# A minibinder against a putative adenylate kinase

Target, a putative adenylate kinase from the TACK group: MGNINISGLIVVIGTPGSGKTRVAKLIAESLGCRYLNVGELSLEKGYVLGRDEERGSYIIDEERVREELSRIEDTIVVETISPYAIPQDKVSLVIVVRCRPSILLERLRERGYSKSKIRENLEYEAIDGPLFDAMQIADVDKIVEIDGCEGNDEEIYDALRGIKKGVGRFNWSQDFLSILEEI

Starting binder, 71 residues: MDKYVDFIKEVSEDFLNSKTFEEFEEAFNEKAFEEYGDETKEYAKEKLELFKHAWETGSLSGSRYFDDDDE

The binder's first helix lay against a nonpolar target patch that included Phe132, Met135 and Val140. Its third helix crossed target Ala126, Ile127 and Phe176, bordered by the acidic Glu123 and Asp128. Its C-terminal tail reached toward target Ser57 and Lys117.

All structures and binding effects described here came from computation, not experiment. Each trial edited the current lead, the best design up to that point, and only edits that improved on it were carried forward.

## The third helix and the tail

Trial 1 introduced L50F+F66L. Binder Leu50 had rested against target Ala126, Ser173 and Phe176, while binder Phe66 grazed target Tyr58 and Ile60. The variant's predicted affinity was lower than that of the starting design. It could not be placed reliably on the target, so crowding by the larger ring at position 50 remained a conjecture.

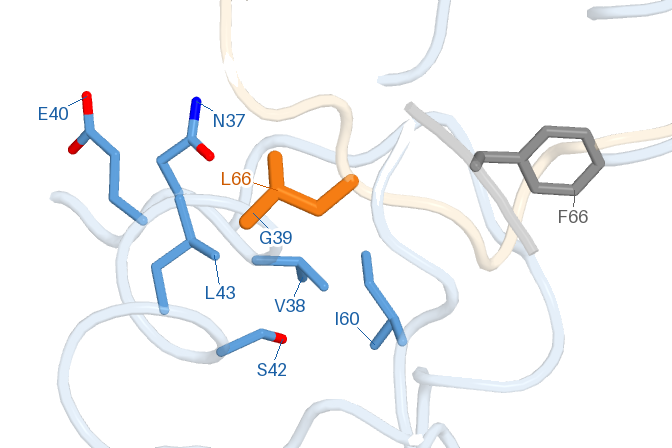
F66L, overlaid on the earlier pose near target Gly39, Leu43 and Ile60, with the old side chain gray, the new one orange and target residues blue. Each close-up shows one of several predicted models, with close polar atoms joined by dashes; only those that persist from model to model count as bonds in the text.

Trial 2 changed the same Leu50 alone, with L50V. This edit appeared favorable to modelled binding and was kept. Valine preserved the leucine's contacts and added target Leu177, while binder Glu46 and Glu49 gained target Gln174 and Leu177, respectively. A shorter side chain probably let the helix settle closer.

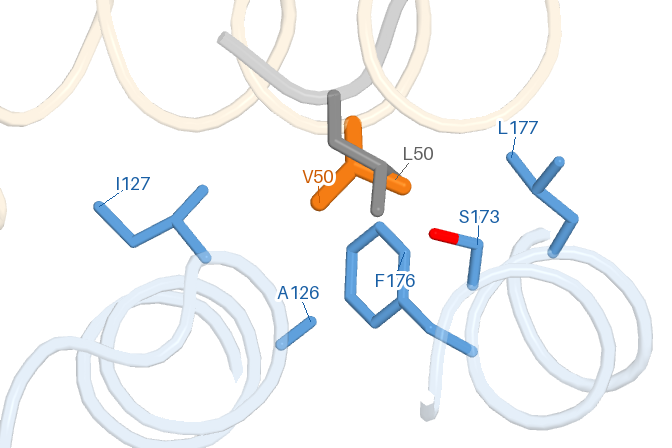
L50V among target Ala126, Ser173, Phe176 and Leu177.

Trial 3, F66G, removed a ring that in the current lead lay against target Gly39, Leu43 and Ile60, with a backbone hydrogen bond to target Tyr58. The computed effect on binding was roughly neutral. Glycine only brushed target Ser57 and Tyr58, and neighboring tail contacts disappeared, suggesting that this arrangement of the tail had contributed little.

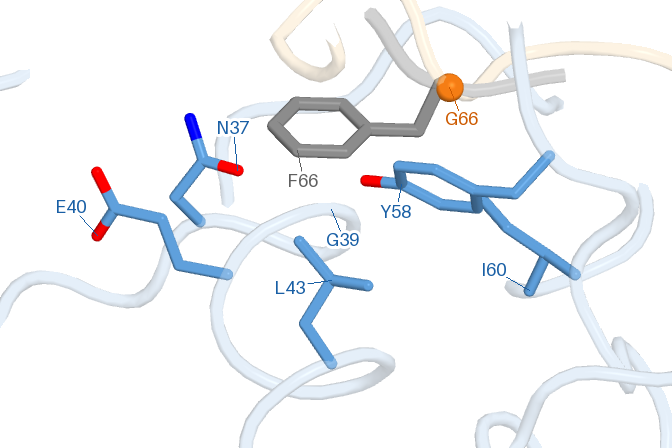
F66G beside target Gly39, Leu43, Tyr58 and Ile60.

Trial 4 combined S63L+D67Q+D69L. Binder Ser63 had made a backbone hydrogen bond to target Ser82, Asp67 a salt bridge with target Lys117, and Asp69 only glancing contact with target Arg111 and Tyr113. The predicted binding outlook was positive, and all three edits were kept. In a shifted pose, Leu63 met target Tyr124, Gln67 met target Ile60, and Leu69 covered target Gly39, Leu43 and Tyr58. Binder Asp68 took over the salt bridge. Burial of nonpolar surface plausibly helped, though no single edit could be credited.

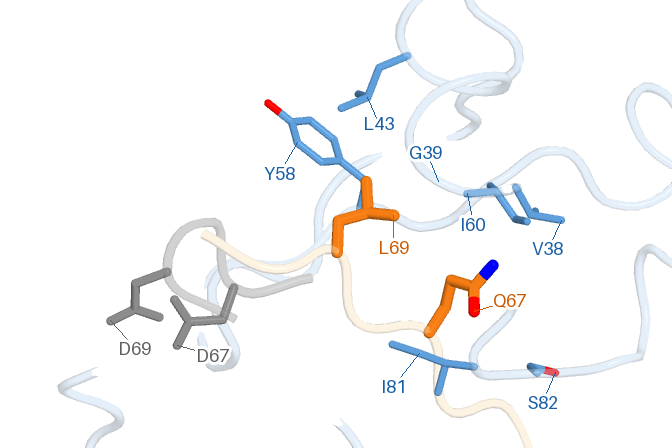
D67Q+D69L near target Leu43, Tyr58 and Ile60, with the old binder overlaid on the new pose.

Trial 5, A54L, enlarged a binder alanine that sat against target Glu123. With leucine in place, the target was predicted to be engaged far worse than by the current lead. Leu54 also reached target Ile127, but the pose moved: binder Val50 lost target Ala126, and binder Thr57 lost its hydrogen bond to Glu123. The added bulk probably wedged the helix out of position.

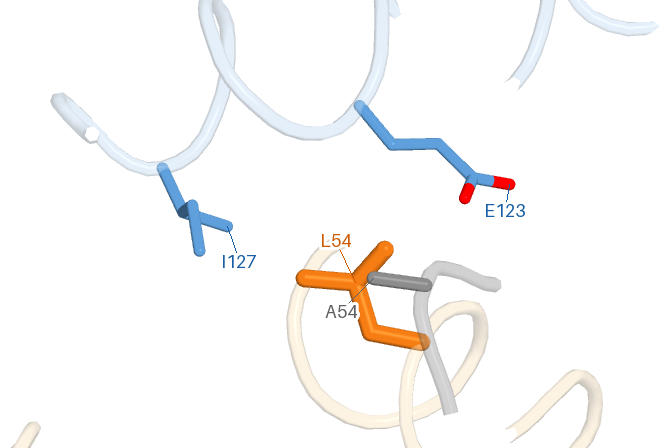
A54L against target Glu123 and Ile127.

Trial 6, E71V, replaced the binder's terminal glutamate, which had skimmed target Lys117. Predicted affinity seemed about the same as the current lead's. Valine made only marginal contact with target Glu40, as might be expected of a largely exposed chain end.

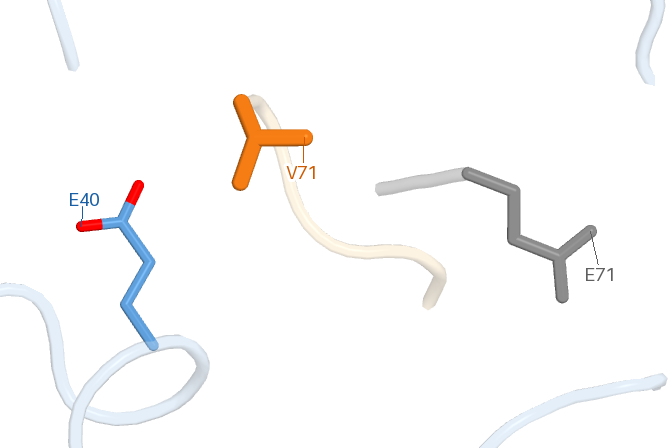
E71V near target Glu40, with the old binder overlaid on the new pose.

Trial 7 paired E49N+L63I, at binder positions touching target Leu177 and Tyr124, respectively. Placed in the current lead, the pair appeared strongly unfavorable to computed binding. Asn49 scarcely reached Leu177, Ile63 left Tyr124, and binder Lys47 lost its hydrogen bond to target Ser173. Shorter reach at 49 or altered branching at 63 could have been responsible, and new polar contacts in the tail evidently did not compensate.

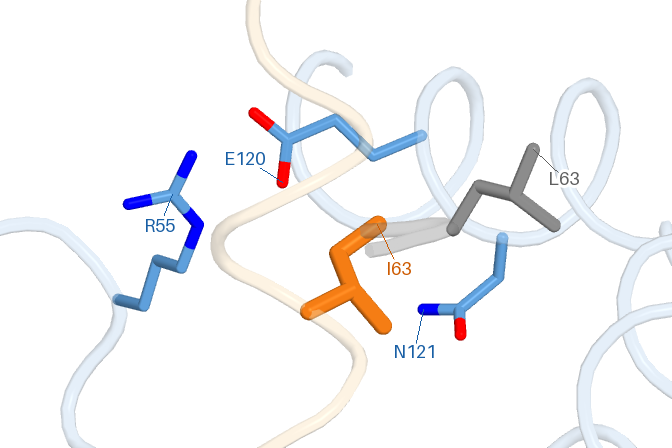
L63I near target Arg55, Glu120 and Asn121, with the old binder overlaid on the new pose.

## Both helical faces and the tail

Trial 8 introduced D6Y+H53I. Binder Asp6 had no stable partner, and His53 lay on target Phe176 and Leu180. The predicted effect on binding was favorable, and both edits were kept. Tyr6 reached target Val140, while Ile53 retained the histidine's partners. Binder Met1 gained a backbone hydrogen bond with target Val167, and binder Tyr4 a hydrogen bond to target Asp128. Either edit may have offered a better match to its nonpolar surroundings.

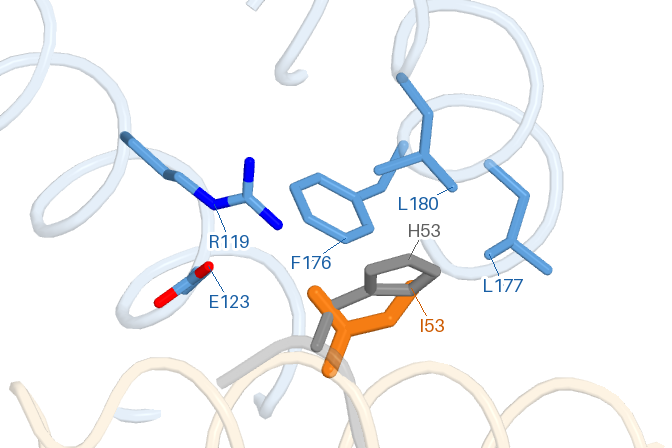
H53I beside target Phe176, Leu177 and Leu180.

Trial 9 combined L16V+L63M+D68E. Binder Leu16 had contacted target Phe132, Leu63 had contacted target Tyr124, and Asp68 had grazed target Pro16 and Ile81. The modelled binding outlook was negative. Val16 nearly lost Phe132, Met63 kept Tyr124 and added target Glu120, and Glu68 stayed peripheral. The contacts of binder Met1 and Tyr6 also vanished, so a loosened first helix was one possible cause.

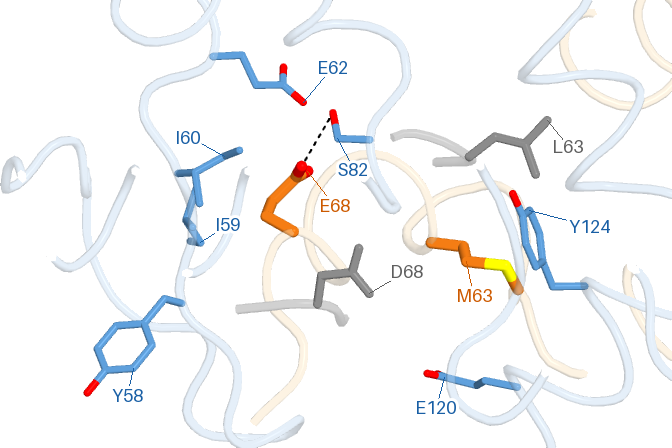
L63M+D68E near target Tyr58, Glu120 and Tyr124, with the old binder overlaid on the new pose.

Trial 10, D70N, neutralized a binder aspartate that touched target Tyr113 and formed a salt bridge with target Lys117. The variant was predicted to engage the target about as well as the current lead. Asn70 held no lasting contact. The ion pair had probably been worth little, as is common where water competes for the charges.

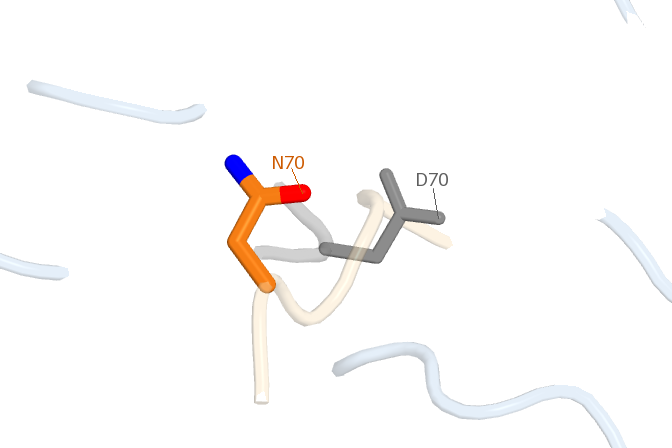
D70N, with the old binder overlaid on the new pose and no target residue close enough to draw.

Trial 11 made Y4N+E13A+L60F. Binder Tyr4 had hydrogen-bonded to target Asp128 and lain against Gly168 and Asn171. Binder Glu13 had touched target Phe132, and binder Leu60 target Tyr124 and Ile127. Computed affinity came out lower than the current lead's. Ala13 and Phe60 kept those partners, whereas Asn4 made only a hydrogen bond to the Gly168 backbone. Loss of the tyrosine was thus a plausible cause, though not an isolated one.

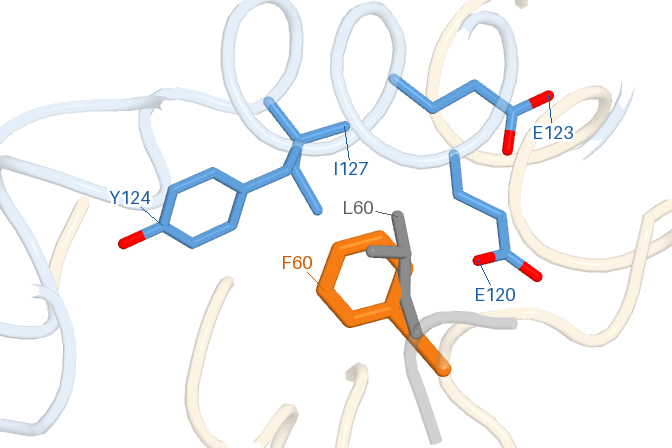
L60F beside target Tyr124 and Ile127.

## The tail and its junction with the third helix

Trial 12, S59T, altered a binder serine that touched target Glu120 and hydrogen-bonded to Glu123. The edit seemed largely inconsequential for predicted binding. Threonine kept the bond and leaned on target Glu123 and Tyr124, suggesting that either hydroxyl side chain could serve.

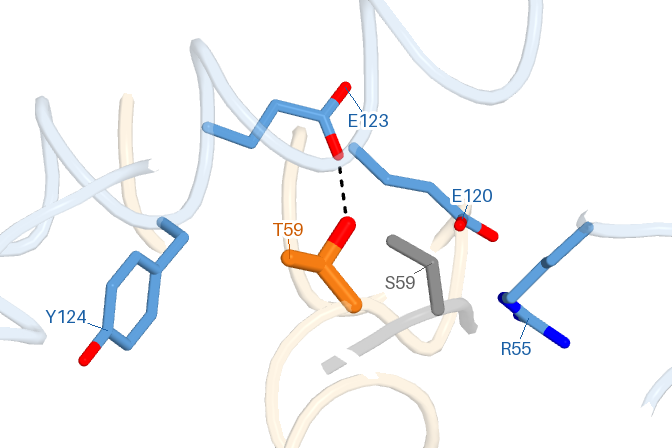
S59T among target Glu120, Glu123 and Tyr124.

Trial 13 combined I8T+L69K+D70L. Binder Ile8 had touched target Asp128, Leu69 had covered the target's Leu43 and Tyr58 patch, and Asp70 had paired with target Lys117. The computed effect on binding was detrimental. Thr8 kept its contact, but the pose shifted, with Leu70 taking over the patch and Lys69 lying near target Arg55. Repulsion between those positive charges may have contributed.

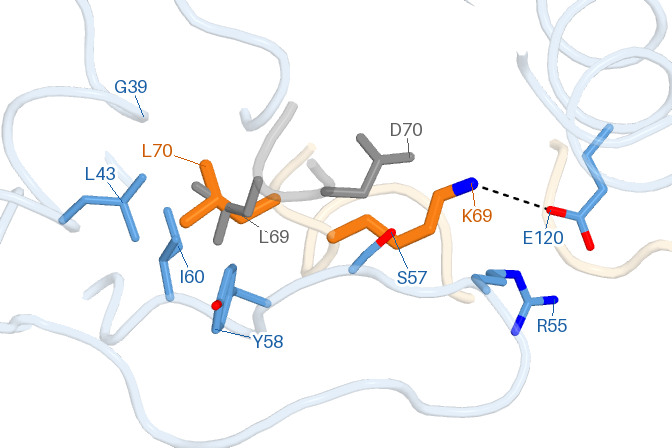
L69K+D70L near target Leu43, Arg55 and Tyr58, with the old binder overlaid on the new pose.

Trial 14 introduced T57V+L60R+R64K. Binder Thr57 had hydrogen-bonded to target Glu123, Leu60 had rested on target Tyr124 and Ile127, and Arg64 on target Tyr84. The outlook for binding was predicted to be negative. In an altered pose, Val57 only brushed the target, and neither Arg60 nor Lys64 found a stable partner. Removing a hydroxyl and putting a charge at a nonpolar contact were both credible causes.

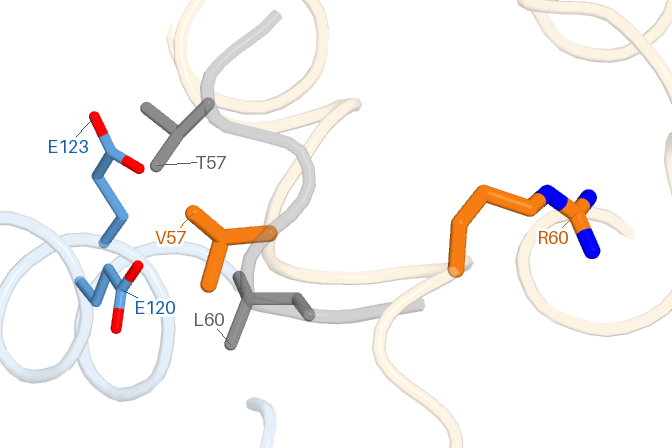
T57V+L60R near target Glu120 and Glu123, with the old binder overlaid on the new pose.

## Around target Val140, Asp128 and Tyr84

Trial 15, V5L, lengthened a binder valine nestled among target Met135, Val140 and Val167. With this edit, modelled engagement was worse than in the current lead. Leu5 traded Met135 for target Leu131, and binder Tyr4 and Tyr6 both lost packing. The longer side chain probably displaced its neighbors.

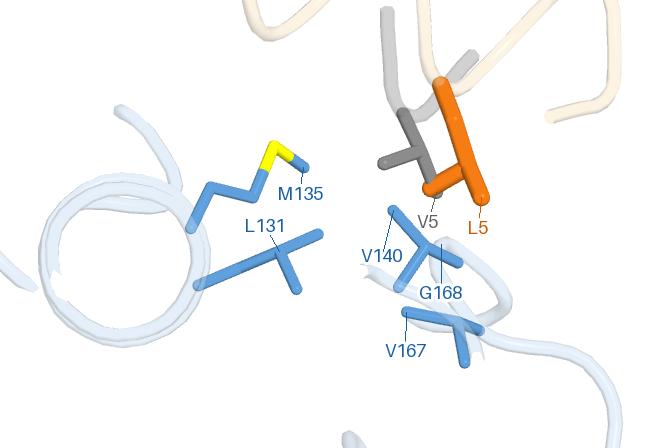
V5L among target Leu131, Met135, Val140 and Val167.

Trial 16 combined K47R+T57E+R64K. Binder Lys47 had formed a salt bridge with target Asp128 and hydrogen bonds to Asn171, Ser173 and the Ala126 backbone. Binder Thr57 and Arg64 had contacted target Glu123 and Tyr84, respectively. The variant's expected affinity was lower than the current lead's. Arg47 kept only the salt bridge, and Lys64 was unengaged. Glu57 paired with target Arg119 but sat near the like-charged Glu123. Lost hydrogen bonds, repulsion or both could have explained the decline.

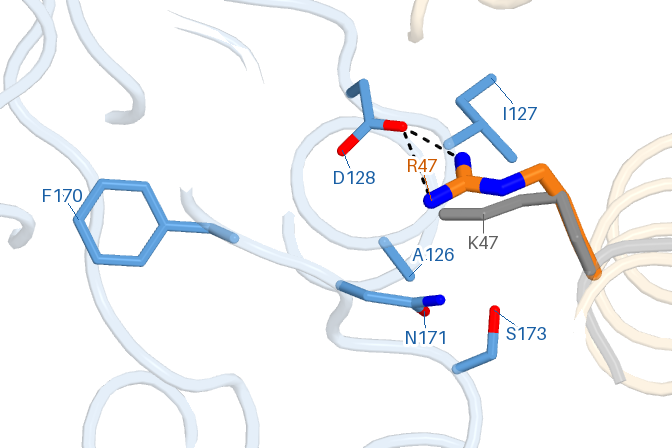
K47R among target Ala126, Asp128, Asn171 and Ser173.

Trial 17 made R64K alone, replacing the binder arginine that lay on target Tyr84. It appeared to matter little for computed binding. Lysine again had no settled contact, implying that the other edits accounted for the declines in trials 14 and 16.

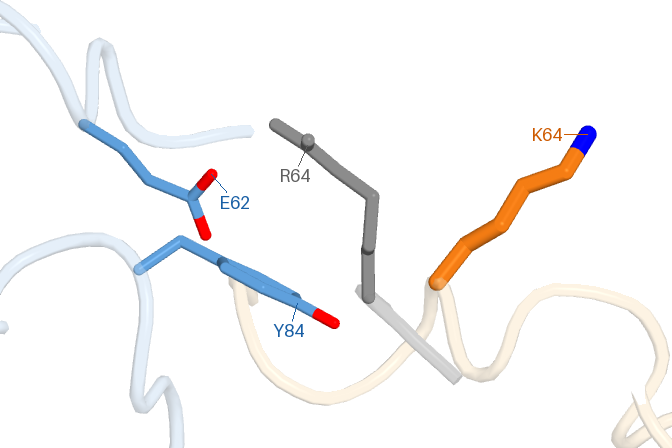
R64K near target Glu62 and Tyr84.

Trial 18 made K47R alone, within the lysine's polar network around target Asp128. The predicted effect on binding was detrimental. Arginine preserved the salt bridge but lost the other hydrogen bonds, and binder Met1 and Tyr4 lost their bonds to target Val167 and Asp128. Charge alone was apparently insufficient: lysine's compact ammonium group probably fitted where a broad, flat guanidinium could not.

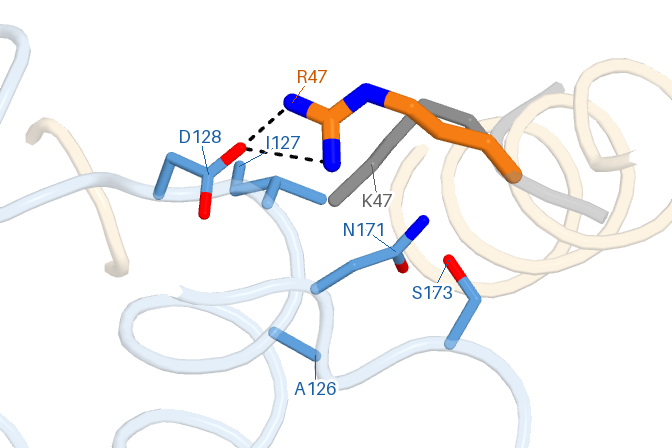
K47R beside target Ala126, Ile127, Asp128 and Ser173.

## The interface as a whole

The best design was the lead from trial 8, carrying D6Y+L50V+H53I+S63L+D67Q+D69L. Its interface was modelled with confidence, and its predicted binding was far better than that of the start.

Final sequence: MDKYVYFIKEVSEDFLNSKTFEEFEEAFNEKAFEEYGDETKEYAKEKLEVFKIAWETGSLSGLRYFQDLDE

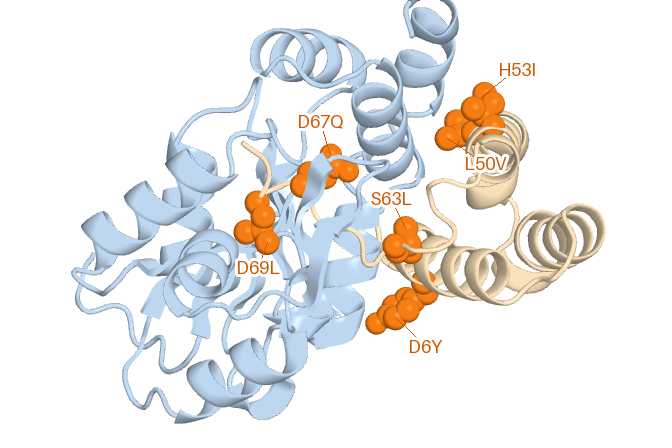
The final complex, with the target pale blue, the binder pale orange and side chains that differ from the start as orange spheres.

On the binder's third helix, the predictions favored compact nonpolar side chains: valine at 50, against target Ala126 and Phe176, and alanine rather than leucine at 54. They also favored lysine at 47 for the polar site around target Asp128. Isoleucine at 53, on target Phe176 and Leu180, and threonine at 57, bonded to target Glu123, were supported only by combined edits.

On the first helix, the predictions preferred valine at 5. Combined edits also pointed to tyrosines at 4 and 6, and to leucine at 16 against target Phe132. In the tail, similar evidence favored leucines at 60 and 63 against target Tyr124, and at 69 against target Leu43 and Tyr58. Binder positions 59, 64, 66, 70 and 71 tolerated the single edits tried.

The clearest things to avoid were extra bulk at 5 or 54 and arginine at 47. Designs that set like charges near target Arg55 or Glu123 were also disfavored, as, strongly, was E49N+L63I. At the closely fitted positions, even a conservative substitution could weaken predicted binding.